# Mutating a nanobody against Immunity protein 53

The target is Immunity protein 53 from Bacteroidota, possibly a single domain of it. Its site combines strands and loops, with aromatic side chains alongside acidic and polar ones.

Target sequence: MNQGTEERLKEYSWHDCPVYSFKFDDNFSLDIDYILEWKLEKGNSYKYLIAPASLEFIEVTALKINIETSFVNGFEIDRIEYSNGTWGIYLQEGKIEFKAKDFLQKIRKDPIWKTNQFLSEIERN

Starting nanobody (VHH): QVQLVESGGALVQPGGSLRLSCAASGFIVSSTSMRWYRQAPGKEREWVAGMRAIGGSTSYEDSVKGRFTISRDDARNTVYLQMNSLKPEDTAVYYCNVRLPEEYWGQGTQVTVSS

All structures and binding effects here are computed, and only experiments could confirm them. Numbering runs sequentially along each chain, without an antibody scheme. Each trial mutates the parent, the best nanobody so far.

## Trial 1: leucine in place of Ile28, valine in place of Thr32

Q: What do these CDR1 mutations do?

A: Predicted affinity is essentially unchanged. Leu28 loses isoleucine's contact with target Ser45, while Val32 rests against target Gln117 as threonine does, suggesting that this contact needs no hydroxyl. The parent stays.

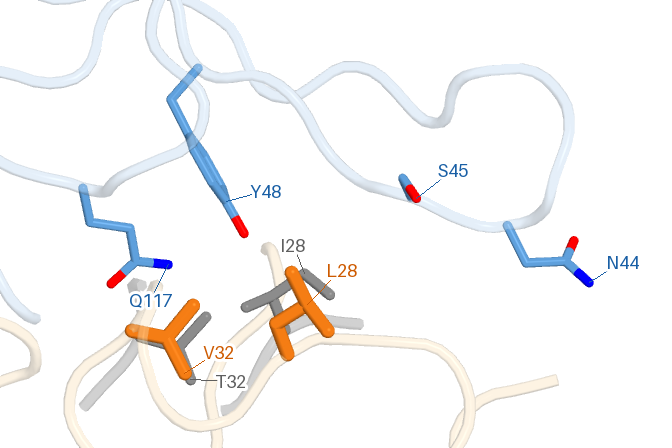
Leu28 and Val32 near target Asn44, Ser45, Tyr48 and Gln117, with old side chains gray, new ones orange and target residues blue. Only one of the repeated predictions is pictured each time, with dashes for its possible hydrogen bonds; the description keeps to bonds found in a majority of the models.

## Trial 2: lysine in place of Arg99

Q: Does the kind of positive side chain matter here in CDR3?

A: Lysine is predicted to be tolerated. It keeps arginine's contact with target His15 and adds a salt bridge and backbone hydrogen bond to target Asp78. Contacts elsewhere are both gained and lost, and Arg99 stays.

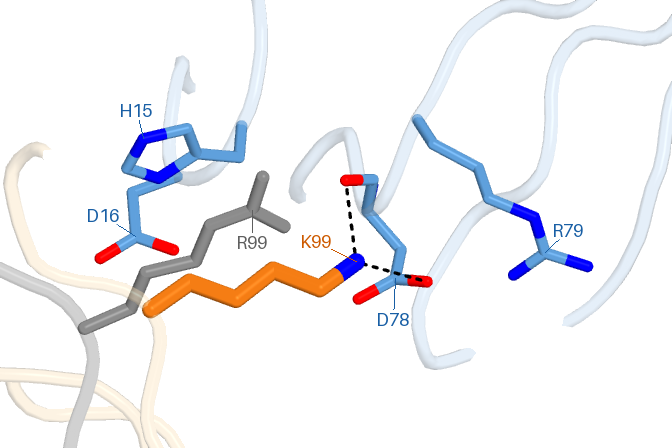
Lysine in place of Arg99, with target His15, Asp16, Asp78 and Arg79.

## Trial 3: isoleucine in place of Leu100

Q: What follows from moving this CDR3 side chain's branch?

A: Predicted affinity holds steady. Leucine lies against target Tyr46 and Tyr48; isoleucine keeps only the Tyr46 packing but hydrogen-bonds to that residue through its backbone. Either hydrophobic shape seems to suit these rings. Leu100 stays.

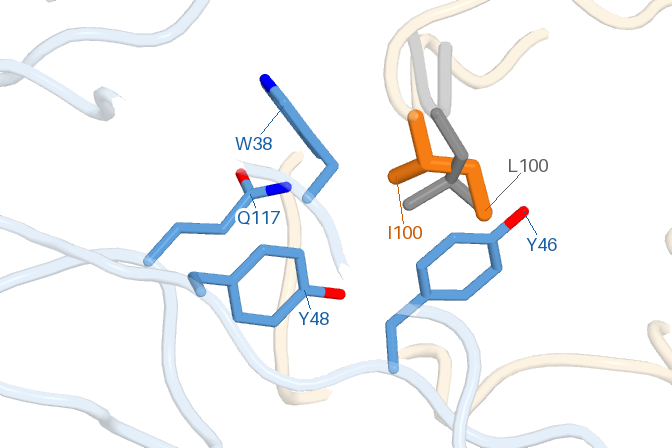
Isoleucine in place of Leu100, with target Trp38, Tyr46, Tyr48 and Gln117.

## Trial 4: serine in place of Ile28, tyrosine in place of Ser30

Q: How does CDR1 respond to one smaller and one larger residue?

A: Predicted affinity decreases. In the parent, Ile28 touches target Ser45 and Ser30 has no stable partner. The variant cannot be placed reliably, so contacts do not explain the loss. Neither mutation is kept.

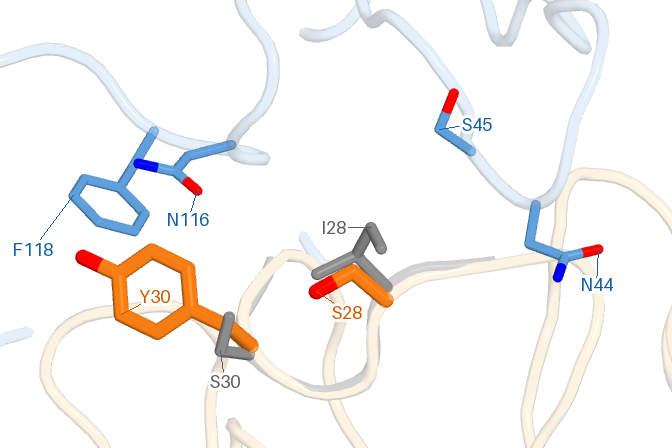
Ser28 and Tyr30 overlaid on the parent's pose, with target Asn44, Ser45, Asn116 and Phe118.

## Trial 5: valine in place of Ser30, leucine in place of Ser31

Q: What happens when these CDR1 serines become hydrophobic?

A: The pair is predicted to be damaging. Leucine cannot make Ser31's side-chain hydrogen bond to the backbone of target Thr115, but the variant's position is uncertain and either mutation could be responsible. Both serines stay.

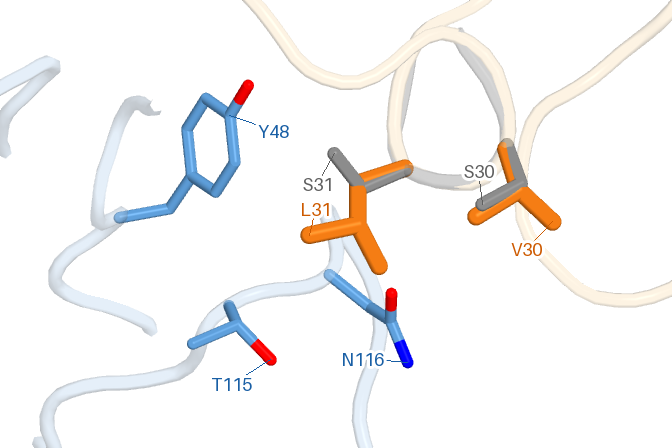
Val30 and Leu31 overlaid on the parent's pose, with target Tyr48, Thr115 and Asn116.

## Trial 6: phenylalanine in place of Arg35, valine in place of Leu100

Q: How do these CDR1 and CDR3 mutations fare?

A: Predicted affinity falls, and no dependable binding geometry emerges. Phenylalanine cannot reproduce Arg35's salt bridge to target Asp16, and valine offers less reach toward target Tyr46 and Tyr48. Either may matter, and both are dropped.

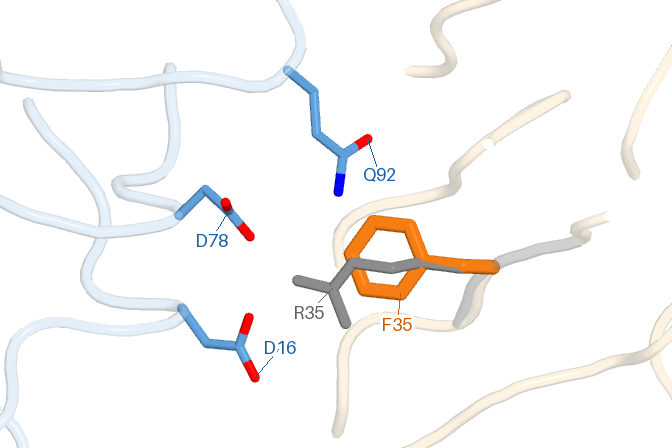
Phenylalanine in place of Arg35, overlaid on the parent's pose, with target Asp16, Asp78 and Gln92.

## Trial 7: methionine in place of Arg52, tyrosine in place of Ile54

Q: What is the effect of these CDR2 mutations?

A: Together they are predicted to be tolerated. Met52 gives up arginine's salt bridge to target Glu93 but lies along target Gly74, Phe75, Glu76 and Gln92. Tyr54 keeps target Phe118, trading Pro18 and Tyr20 for Gly74. New packing may offset the losses. The parent stays.

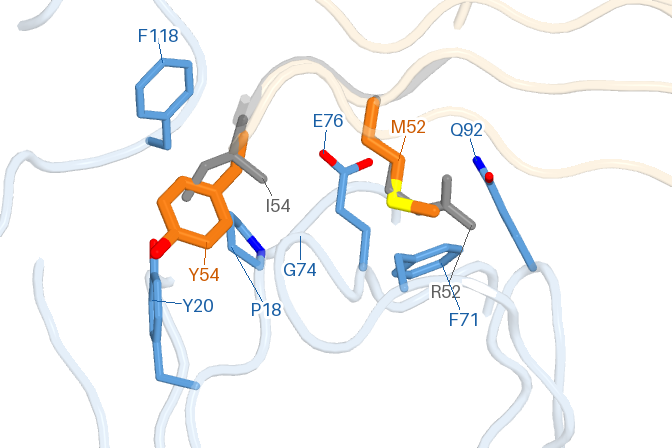
Met52 and Tyr54, with target Pro18, Tyr20, Phe71, Gly74, Glu76, Gln92 and Phe118.

## Trial 8: arginine in place of Leu100

Q: What does a charge do at this position?

A: Predicted affinity decreases, and the modelled arrangement is unreliable. Since isoleucine is tolerated, the patch at target Tyr46 and Tyr48 probably prefers a hydrophobic partner to a long, charged one. Leu100 stays.

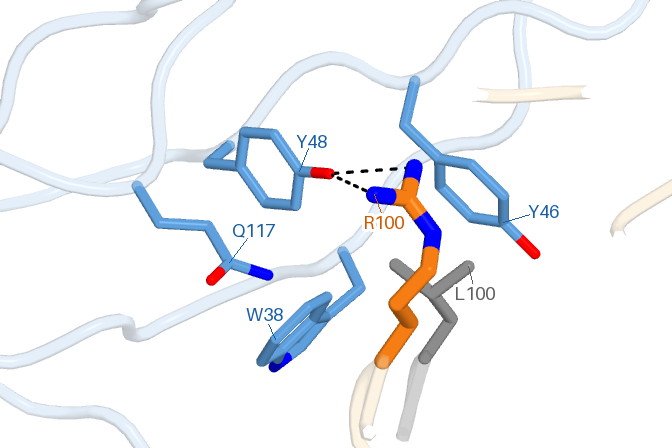
Arginine in place of Leu100, with target Trp38, Tyr46, Tyr48 and Gln117.

## Trial 9: valine in place of Ser57

Q: Does this CDR2 hydroxyl matter?

A: Predicted affinity is about level, though doubt remains because the variant's placement is uncertain. Serine touches target Phe71 and hydrogen-bonds to target Asn73, a bond valine's side chain cannot make. Ser57 stays.

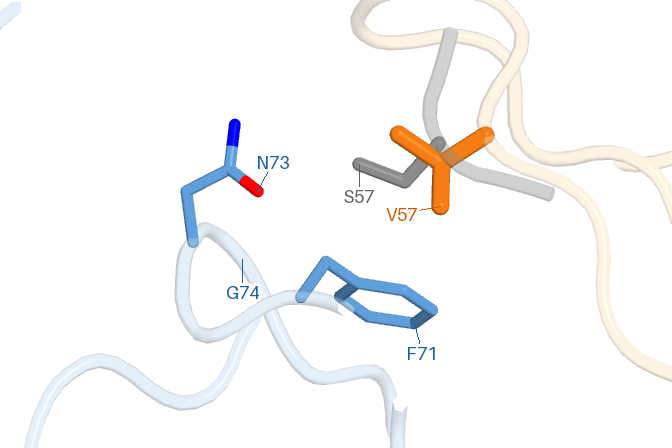
Valine in place of Ser57, with target Phe71, Asn73 and Gly74.

## Trial 10: glycine in place of Ser33

Q: What follows from removing this CDR1 side chain?

A: The mutation is predicted to be damaging, with no trustworthy model of the complex. Ser33 hydrogen-bonds to target Glu76 and, through its backbone, to target Gln117. Glycine removes the hydroxyl and may loosen the loop. Ser33 stays.

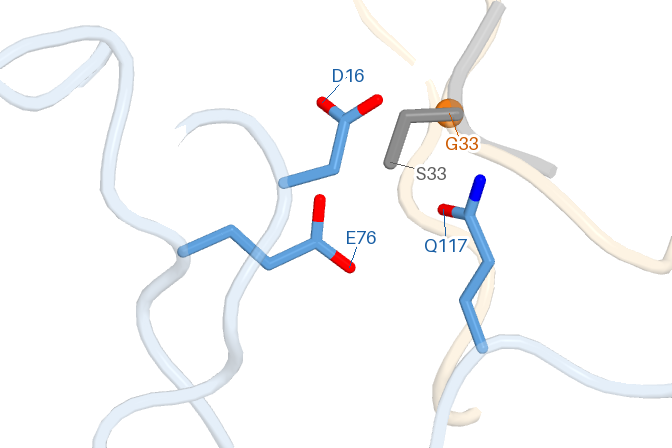
Glycine in place of Ser33, with target Asp16, Glu76 and Gln117.

## Trial 11: arginine in place of both Ile54 and Pro101

Q: How does added positive charge in CDR2 and CDR3 fare?

A: Predicted affinity increases. Arg54 keeps isoleucine's contacts with target Tyr20 and Phe118 but loses Pro18, and Arg101 meets target Trp38 as proline does. Nanobody Ser59 and Leu100 gain hydrogen bonds to target Glu93 and His15, respectively. Arginine can lie against aromatic rings and may complement this acidic target, though neither mutation is tested alone. Both enter the new parent.

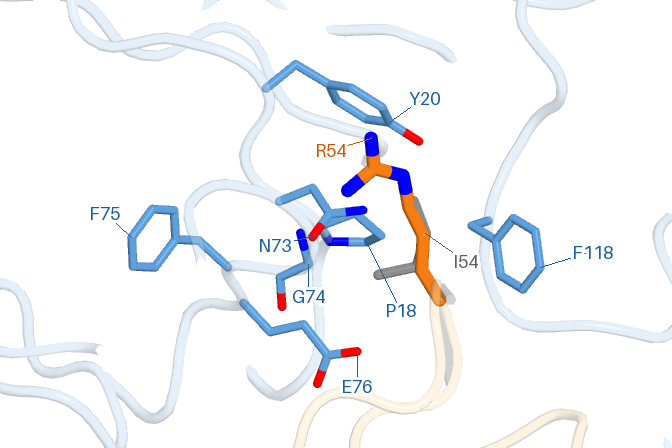
Arginine in place of Ile54, with target Pro18, Tyr20, Asn73, Gly74, Phe75, Glu76 and Phe118.

## Trial 12: leucine in place of Phe27, tyrosine in place of Arg52

Q: What comes of removing a ring from CDR1 and adding one to CDR2?

A: Predicted affinity falls. Leu27 exchanges phenylalanine's packing against target Tyr46 for a backbone hydrogen bond with target Asn44. Tyr52 hydrogen-bonds to target Glu93 but lacks the salt bridges Arg52 now makes to Glu76 and Glu93. Either loss could contribute, and the parent stays.

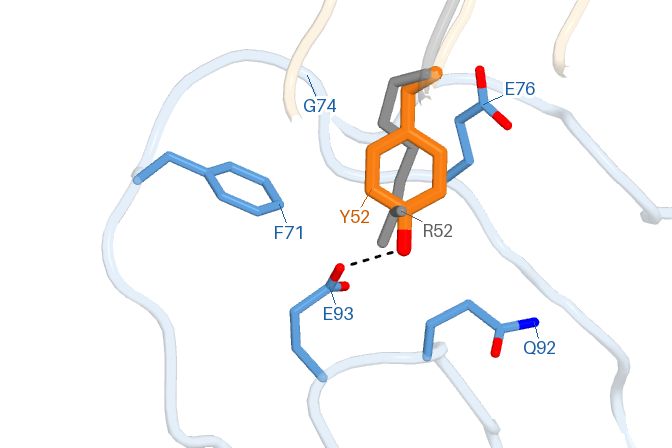
Tyrosine in place of Arg52, with target Phe71, Gly74, Glu76, Gln92 and Glu93.

## Trial 13: threonine in place of Arg35

Q: How does a short polar residue do here?

A: Predicted affinity falls sharply, and the binding geometry becomes uncertain. The parent's Arg35 forms salt bridges with target Asp16 and Asp78, and threonine probably lacks both the reach and the charge to substitute. Arg35 stays.

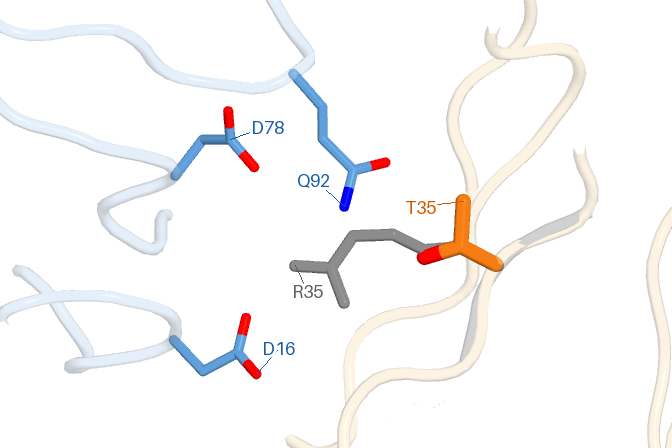
Threonine in place of Arg35, overlaid on the parent's pose, with target Asp16, Asp78 and Gln92.

## Trial 14: histidine in place of Arg52

Q: What does a small polar ring do beside the target's glutamates?

A: Histidine is predicted to be advantageous. It replaces arginine's salt bridges to target Glu76 and Glu93 with hydrogen bonds and still rests against target Glu76 and Gln92. A compact hydrogen-bonding ring may fit better than a flexible charged chain. His52 joins the parent.

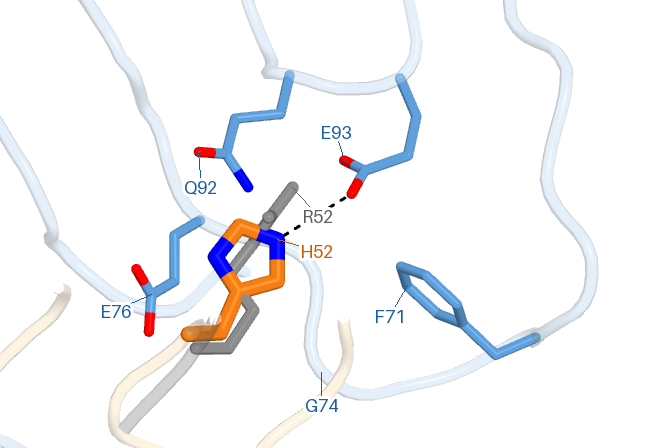
Histidine in place of Arg52, with target Phe71, Gly74, Glu76, Gln92 and Glu93.

## Trial 15: histidine in place of Ser33, asparagine in place of His52

Q: What happens when both residues get different polar groups?

A: Predicted affinity decreases steeply, leaving no reliable placement. Ser33 and His52 both hydrogen-bond to target Glu76, so crowding at 33 or lost ring contacts at 52 could disturb the same spot. Neither mutation is kept.

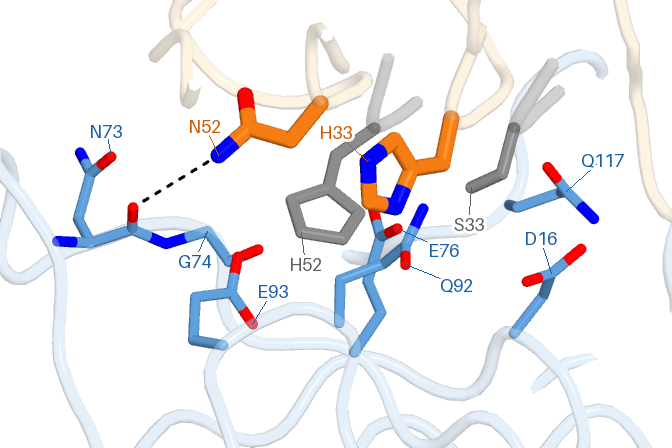
His33 and Asn52, with target Asp16, Asn73, Gly74, Glu76, Gln92, Glu93 and Gln117.

## Trial 16: glycine in place of Ser31, isoleucine in place of Gly50

Q: What results from trimming CDR1 and enlarging CDR2?

A: Predicted affinity rises. Gly31 loses serine's contacts with target Thr115 and Asn116 but keeps the backbone hydrogen bond to Gln117. Ile50 sits against target Gln92, which glycine only grazes. Nanobody Arg35 switches from target Asp16 and Asp78 to Glu76 and Gln92. Fuller packing may help, but the mutations' effects cannot be separated. Both are carried forward.

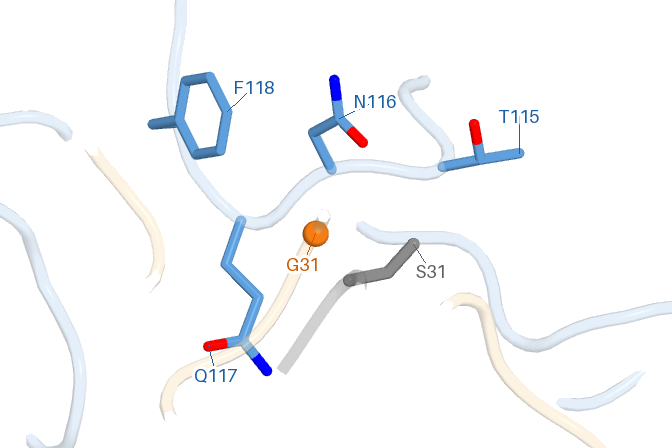
Glycine in place of Ser31, with target Thr115, Asn116, Gln117 and Phe118.

## Trial 17: tyrosine in place of Arg35, isoleucine in place of Thr58

Q: How does this pair across CDR1 and CDR2 fare?

A: It is predicted to be severely damaging, and the complex cannot be modelled with confidence. Tyrosine cannot replace Arg35's salt bridge to target Glu76, while Thr58 only brushes target Phe71. Given trial 13, losing arginine is the likelier cause. The parent stays.

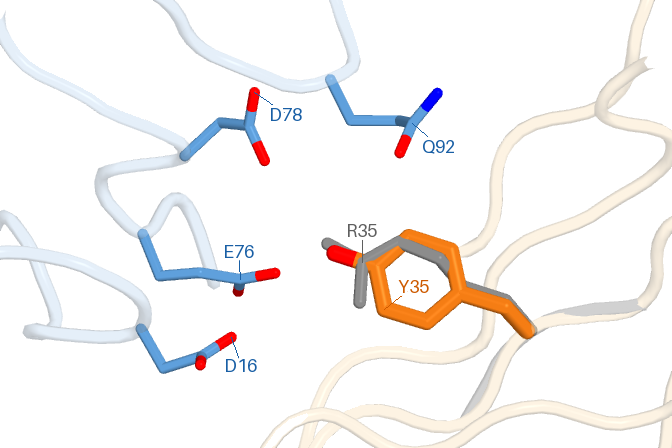
Tyrosine in place of Arg35, overlaid on the parent's pose, with target Asp16, Glu76, Asp78 and Gln92.

## The final design

The best design comes from trial 16 and carries Gly31, Ile50, His52, Arg54 and Arg101. Its predicted affinity is far above the start's, and its interface is confidently modelled.

Final sequence: QVQLVESGGALVQPGGSLRLSCAASGFIVSGTSMRWYRQAPGKEREWVAIMHARGGSTSYEDSVKGRFTISRDDARNTVYLQMNSLKPEDTAVYYCNVRLREEYWGQGTQVTVSS

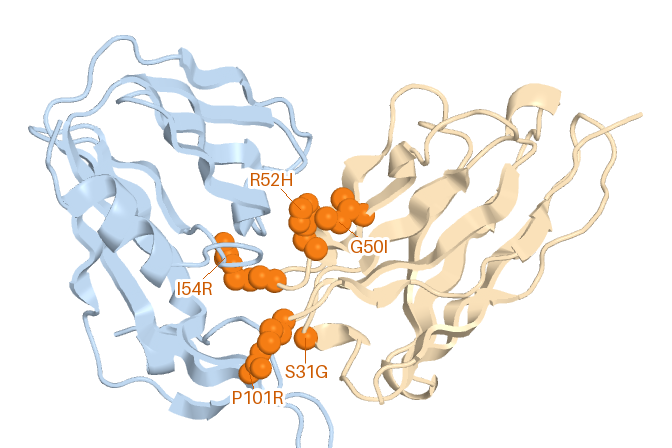
The final complex, with the target pale blue, the nanobody pale orange and side chains that differ from the start as orange spheres.

## What this target wants

The predictions favor charged and hydrogen-bonding partners for the target's acids. Nanobody Arg35, Ser33 and His52 converge on target Glu76, His52 and Ser59 meet Glu93, and Arg99 pairs with Asp16 and Asp78. Lysine is tolerated at 99.

For the target's aromatic patches, they favor leucine or isoleucine at 100, against Tyr46, and the paired arginines at 54 and 101, against Tyr20, Phe118 and Trp38. Ile50 beside target Gln92 is favored in combination with Gly31, whose backbone meets target Gln117.

They argue against replacing Arg35, removing Ser33's side chain or putting arginine at 100. Larger residues at 30 also appear unfavorable, though they are tested only alongside other mutations.